Reading a minibinder interface on the nucleoside diphosphate kinase regulator

The surface this binder covers combines strands, loops and short stretches of helix, with nonpolar side chains lying among polar and charged ones. It belongs to the nucleoside diphosphate kinase regulator of Betaproteobacteria.

Target sequence: MNQNIHSRQGFPGETTDHEPPVVSSADLLRLRQWPLSDELADEIDRAIVVPQELVPDDVVTMHTRCTYIDEVTGTQREIELVYPDEADPARGRISVLTPVGSALLGLRVGQEIAWNFPDGSVRCLKIASVNRSPR

Starting minibinder, 67 residues: PNYDEMTINELLDYFNLVPYGYSNKYEKELRRYRRKAKTEKGKREYREFLVKFLKDFDKEFPKYFGR

Backbone model:
Amino acid sequence: MNQNIHSRQGFPGETTDHEPPVVSSADLLRLRQWPLSDELADEIDRAIVVPQELVPDDVVTMHTRCTYIDEVTGTQREIELVYPDEADPARGRISVLTPVGSALLGLRVGQEIAWNFPDGSVRCLKIASVNRSPR
Amino acid sequence: PNYDEMTINELLDYFNLVPYGYSNKYEKELRRYRRKAKTEKGKREYREFLVKFLKDFDKEFPKYFGR
Repeated sequence: MNQNIHSRQGFPGETTDHEPPVVSSADLLRLRQWPLSDELADEIDRAIVVPQELVPDDVVTMHTRCTYIDEVTGTQREIELVYPDEADPARGRISVLTPVGSALLGLRVGQEIAWNFPDGSVRCLKIASVNRSPR
Repeated sequence: PNYDEMTINELLDYFNLVPYGYSNKYEKELRRYRRKAKTEKGKREYREFLVKFLKDFDKEFPKYFGR
């Protein structure tokens, strides 16, 4: 196991300044049936897992519309996070197994994340709003 | 989408919507192209690679971005 988990806070220049993602147990099970990137797998490994009905209203979860901001460019985009077979980017339905979709899963309004993209760049994305139907 | 008329940033917006299973296969090439894209020749090669990738992806998965 792992007695060295807590030692990361002692390293200069390294930060874990974003909260763990919140993911429903049902979504976690479906996600694990896909080939996840190392970065998404690491985020899911530290996720706070809750039953679907207990996912907070301000958290980006599967089938939720949200608006995010690319902090470098200031560009905003509204998307709905979906599974790969439901993707329809022309209508804003973005697969969770894309670089953008993976970065946003489980974040809440106001939260930022720095995410490594396949071309080697790092982008900082922020959740501006979540628009989810009442349950 | 009309990839031939897009800038590198616009092409990357589409590329970053492609599933990891496809983009991971090209990460090494992408990093090399990005590194070389400091010259005009390098930018053209990077752009051409992104256009070809997206056109090939659309041929294999025509429903993904639409027809």

Every structure and outcome here is a model's prediction rather than a laboratory measurement. Each candidate makes one change to the current lead, initially the starting design, and is ranked against it.

Does E27D retain, exceed or fall short of the starting design's predicted binding? It falls short. The change shortens an acidic side chain in the binder's second helix. Neither version can be placed reliably on the target, so contacts offer no explanation.

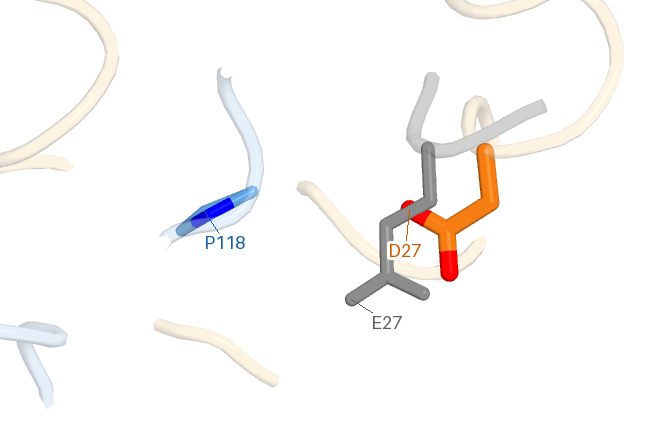
E27D near target P118, with the old side chain gray, the new one orange and the target blue. Here and below, any dashes link polar atoms that lie close in one sampled model; a bond that most other predictions lack is treated as absent in the text.

What does N16Y do to binding? It greatly strengthens predicted binding and becomes the current lead. The binder now takes a defined position, with Y16 in its first helix making a backbone-to-backbone hydrogen bond to target V100. The tyrosine also rests against target F117 and R123 and hydrogen-bonds to S121. A large ring with a polar tip plausibly suits this mixed patch better than a short amide.

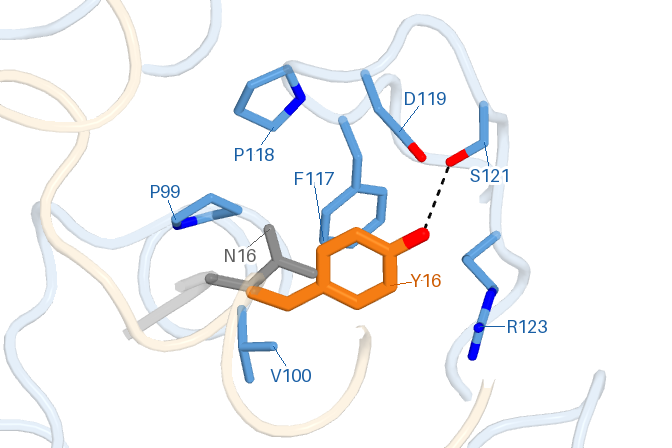
N16Y with target V100, F117, S121 and R123.

How would you rate Y16F: helps, hurts or neutral? It hurts predicted binding badly. Phenylalanine keeps the backbone bond to target V100 and packs broadly, but the hydrogen bond to target S121 disappears and other binder contacts along target P118 to G120 rearrange. The hydroxyl probably helps set the ring's position.

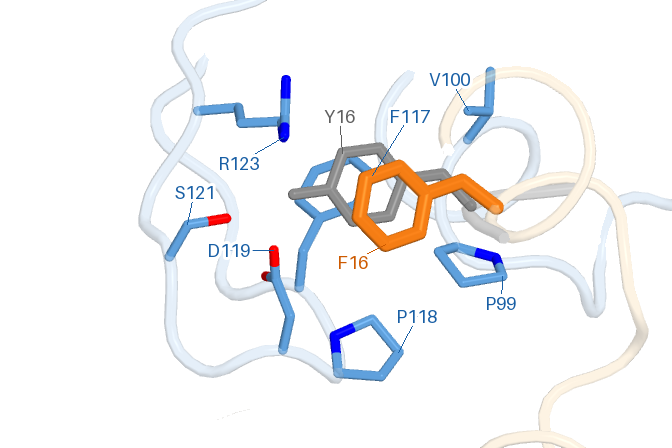
Y16F with target V100, F117, P118 and S121.

Can you say whether D13E weakens or strengthens the binder's grip? It weakens the modelled grip. Both acids at this first-helix position form a salt bridge with target R77, but with glutamate, binder R34 loses contact with target G120. The extra length may shift the fit, outweighing relief from nearby like charges such as target D70.

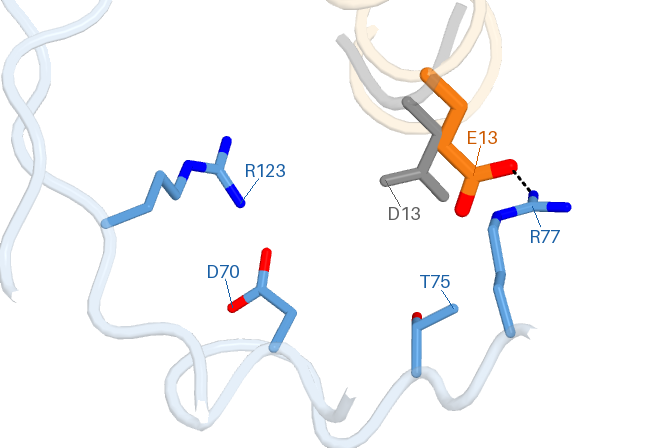
D13E with target D70, T75, R77 and R123.

If we swap in Y64F, does the binder hold on any differently? Yes, its predicted hold is far weaker. Y64, in a binder loop, lies against target P89, and with phenylalanine no reliable complex emerges. That contact alone does not explain why the hydroxyl should matter.

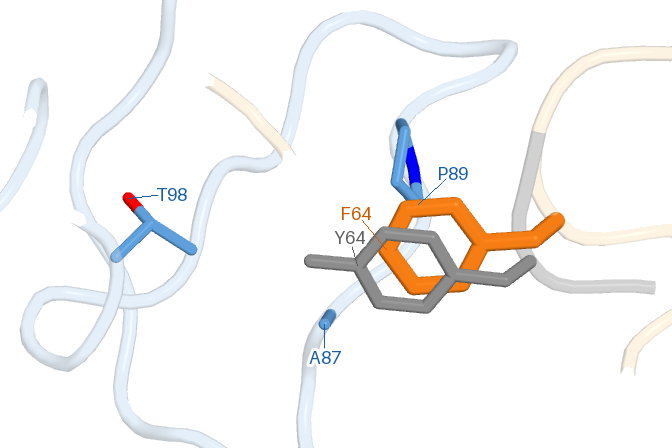
Y64F with target A87, P89 and T98.

Does Y20F match, exceed or fall short of the current lead? It falls far short in predicted binding. Y20, in the binder's second helix, nestles against target S37, L97, T98, P99 and P118, shares a backbone hydrogen bond with L97 and hydrogen-bonds to W115. Without the hydroxyl, the binder's placement becomes uncertain, suggesting that this polar tip is an anchor.

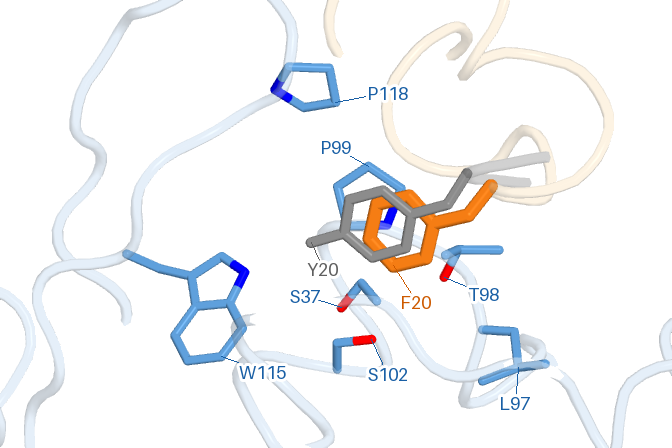
Y20F with target S37, L97, P99 and W115.

What does R31Y do to binding? It sharply weakens predicted binding. R31, in the binder's second helix, lies against target D119 and G120, whereas the tyrosine version finds no dependable position. A flexible, positive side chain probably suits this acidic loop better than a rigid ring.

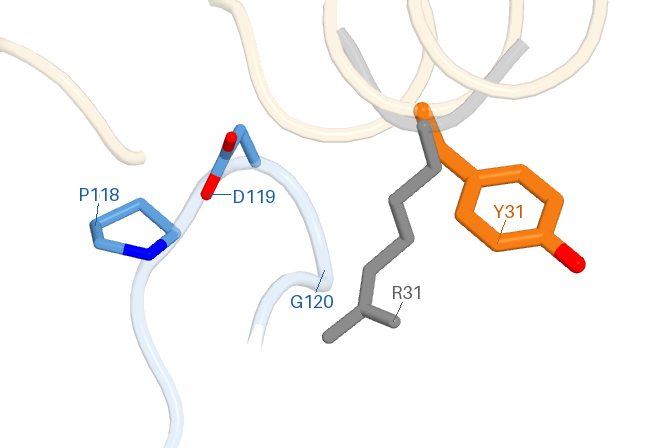
R31Y with target P118, D119 and G120.

Is Y64W helpful, harmful or neutral? It is very harmful to computed binding. The larger ring keeps target P89 and reaches A87, while binder R34 gains a hydrogen bond to the target D119 backbone. However, binder Y16 loses its bond to target S121, so bulk in the loop may disturb the fit elsewhere.

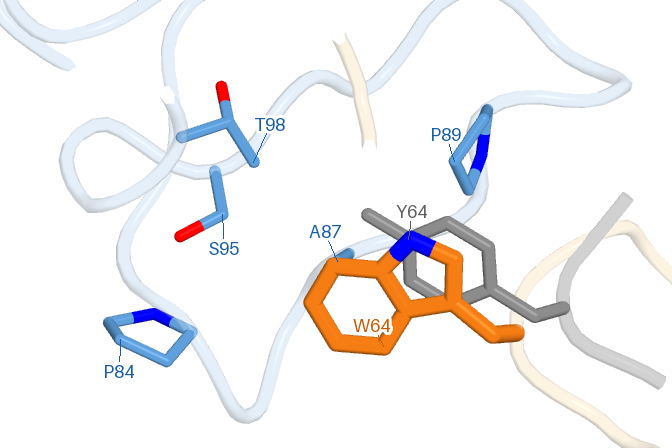
Y64W with target P84, A87 and P89.

Would you expect D13N to weaken or strengthen the grip? It greatly weakens the predicted grip. Asparagine is about the size of aspartate but cannot form the salt bridge to target R77, and the complex becomes poorly defined. Losing that pairing may contribute.

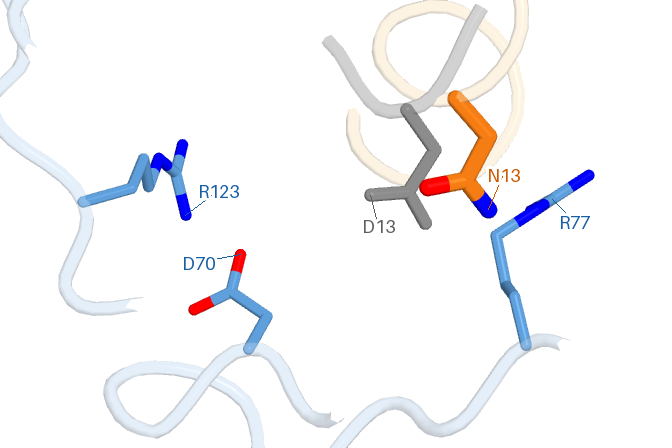
D13N with target D70, R77 and R123.

With F15I swapped in, does the binder hold on differently? Yes, it is predicted to hold better, and this candidate becomes the current lead, keeping N16Y. F15, in the binder's first helix, touches target P118 and D119, while isoleucine makes no lasting contact. Binder Y16 now takes up both residues and adds a hydrogen bond to D119, although binder Y20 leaves P118. The smaller side chain seems to make room for its neighbour.

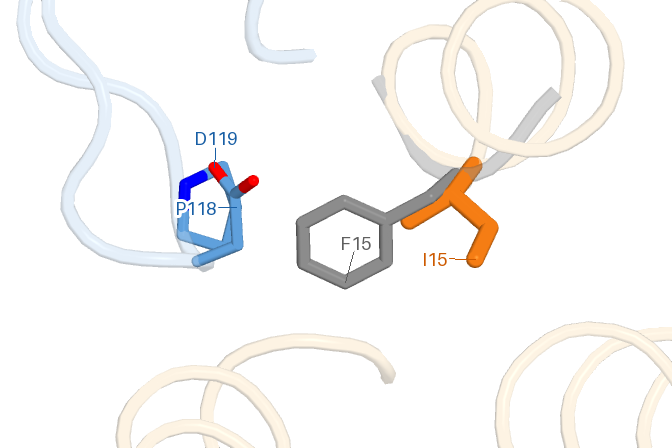
F15I with target P118 and D119.

Does D13K retain, exceed or fall short of the current lead's binding? It is predicted to fall short. Binder D13 now only grazes target T75 and R77, and lysine puts a positive charge beside that arginine. Repulsion may outweigh a new hydrogen bond from binder Y16 to target R123.

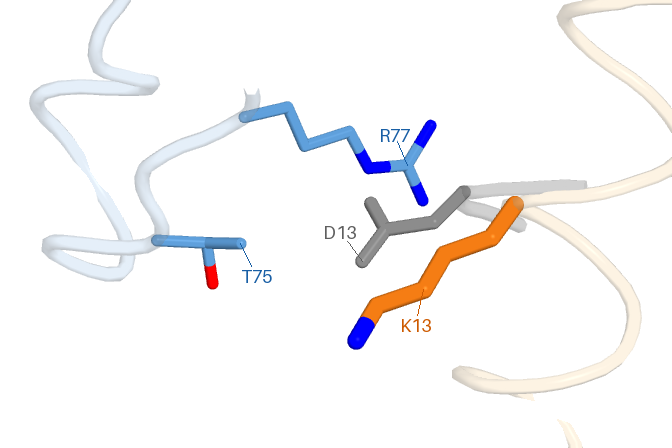
D13K with target T75 and R77.

What does Y20M do to binding? It weakens modelled binding greatly. Methionine preserves the backbone bond to target L97 and the packing from L97 to P99, but gives up target S37 and the hydrogen bond to W115. A new bond between binder D13 and target T75 apparently cannot compensate.

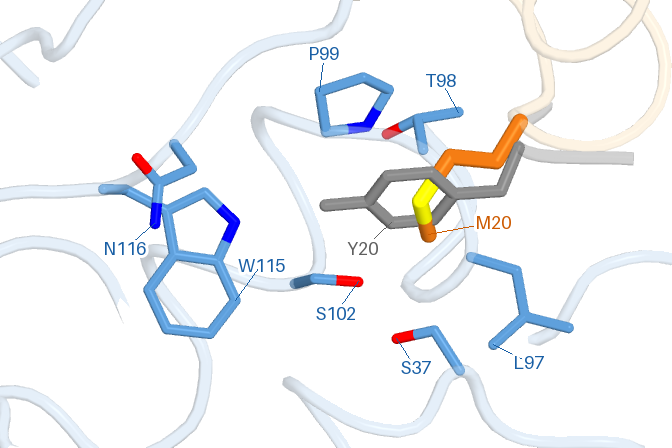
Y20M with target S37, L97, P99 and W115.

How does L30D rate: helps, hurts or neutral? It hurts severely in the prediction. L30, in the binder's second helix, covers target P118 and D119, and with aspartate the binder has no trustworthy placement. The change likely both removes nonpolar packing and sets one acid against another.

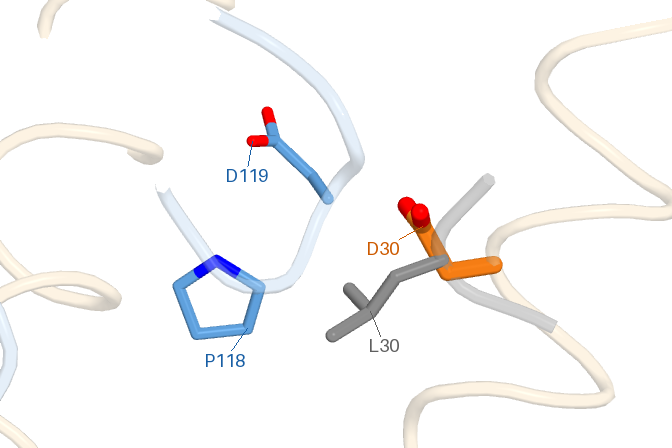
L30D with target P118 and D119.

Can you tell whether R34P loosens or tightens the grip? It loosens the predicted grip drastically. Binder R34 lies along target D119 and S121 and hydrogen-bonds to the G120 backbone, while the proline version yields no convincing complex. Proline cannot donate that bond and may also distort the binder's second helix.

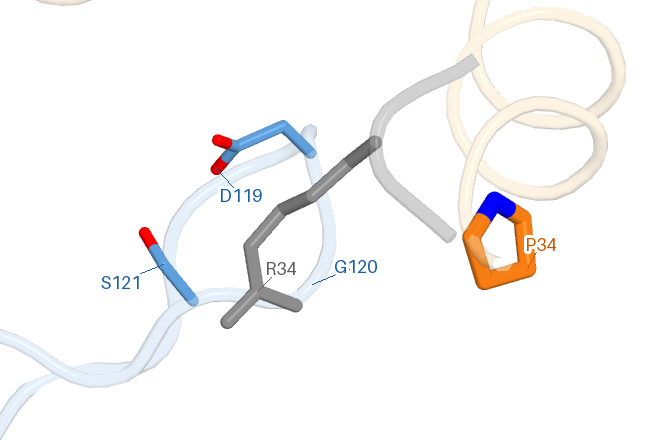
R34P laid onto the earlier design's pose, with target D119, G120 and S121.

If we substitute Y16V, does the hold change? Yes, the computed hold is much weaker. Binder Y16 spans target F117, P118, D119 and R123, with hydrogen bonds to D119 and S121. Valine leaves the binder's position unresolved, probably because it has neither the reach nor the hydroxyl.

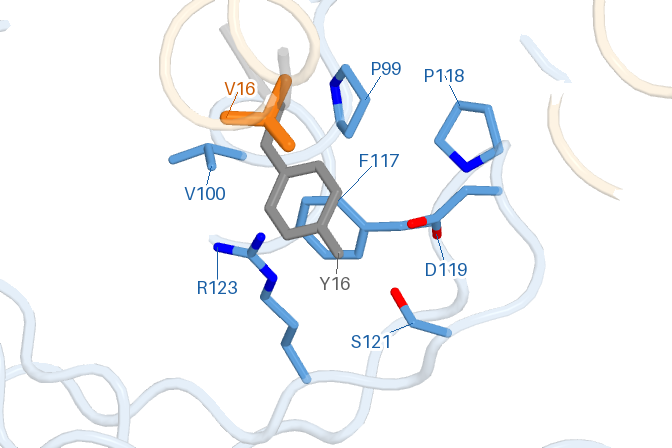
Y16V with target F117, D119, S121 and R123.

Does Y20I equal, exceed or fall short of the current lead? Its predicted binding falls far short. Isoleucine keeps the backbone bond to target L97 and touches L97, P99 and P118, but loses target S37, T98 and the bond to W115. Nonpolar packing alone again appears insufficient.

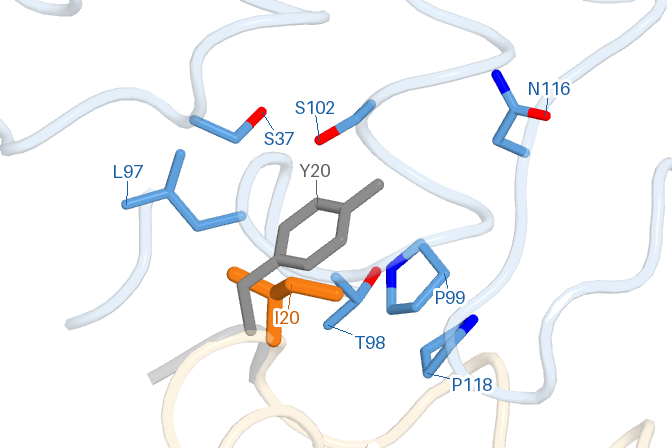
Y20I with target S37, L97, T98, P99 and P118.

What does Y20W do to binding? It weakens predicted binding. Tryptophan keeps tyrosine's packing partners and backbone bond, but hydrogen-bonds to target S102 instead of W115. Having both a ring and a hydrogen-bond donor may explain why it costs less than phenylalanine, methionine or isoleucine.

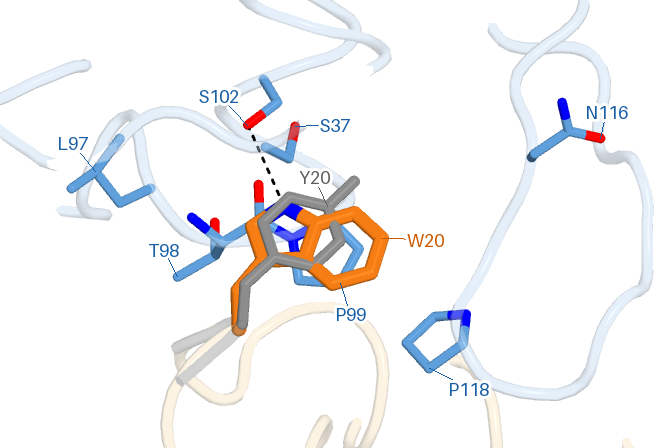
Y20W with target S37, L97, P99 and S102.

Does K63N help, hurt or make no difference? It helps predicted binding and joins N16Y+F15I in the current lead. Neither side chain at this binder loop position stays in contact with the target, but binder D13 gains a salt bridge to target R123. The benefit seems indirect, and the contacts do not show how it arises.

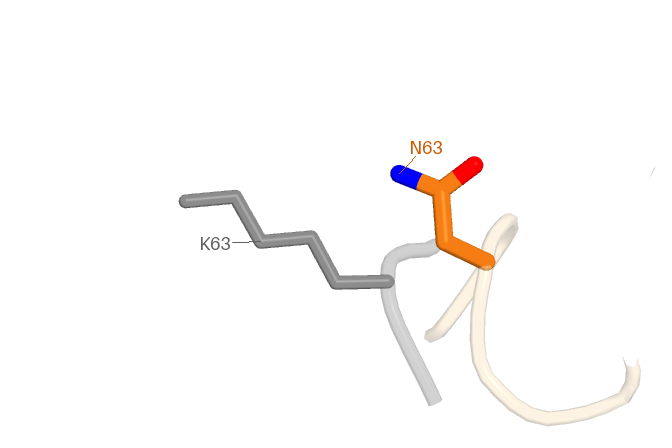
K63N, with no target residue near enough to draw.

Would you say Y64R weakens or strengthens the grip? It greatly weakens the modelled grip. Arginine loses target P89 and finds no steady partner. Binder Y16 gains a hydrogen bond to target R123 but leaves P118, binder D13 loses its salt bridge, and binder Y46 loses a hydrogen bond to target D119. The ring at position 64 may therefore steady the wider interface.

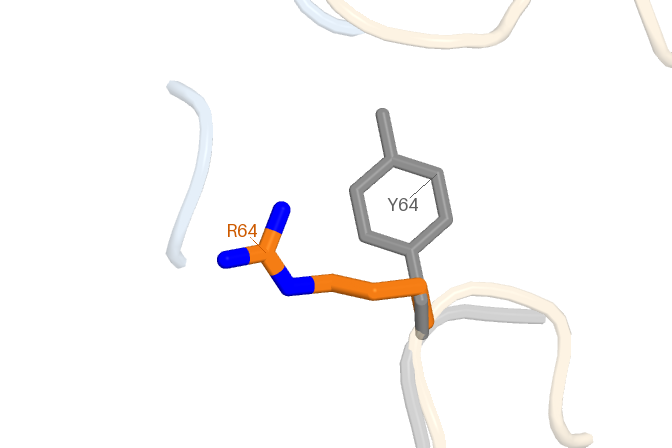
Y64R, with the old binder laid onto the new pose and no target residue near enough to draw.

The best design overall is F15I+N16Y+K63N, which ranks far above the start and has a confidently predicted interface.

Its sequence: PNYDEMTINELLDYIYLVPYGYSNKYEKELRRYRRKAKTEKGKREYREFLVKFLKDFDKEFPNYFGR

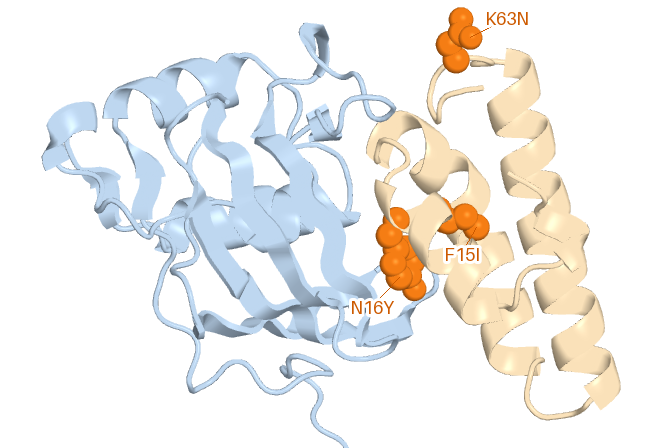
The final complex, with the target pale blue, the binder pale orange and side chains that differ from the start as orange spheres.

For this target, the predictions favor tyrosines at binder positions 16 and 20, each combining ring packing with hydrogen bonds. Y16 engages target V100, F117 to D119, S121 and R123, while Y20 engages target S37, L97 to P99 and W115. They also favor tyrosine at binder position 64, against target P89, where even other aromatic side chains fare much worse.

Around the target's P118 to S121 stretch, the preferred binder offers nonpolar L30 and long, positive R31 and R34. Binder S23 and Y46 also touch this stretch, and binder L17 meets target I94 and V100, though these positions are untested. Aspartate is favored at binder position 13, near target R77 and R123. Charge alone does not explain that preference, since glutamate also loses ground and asparagine costs more than lysine, albeit in different leads.

Beside the main contacts, the predictions favor isoleucine over phenylalanine at binder position 15 and asparagine over lysine at 63. They argue against stripping the hydroxyl from binder Y16, Y20 or Y64, resizing those rings, or placing an acid at 30, a tyrosine at 31 or a proline at 34.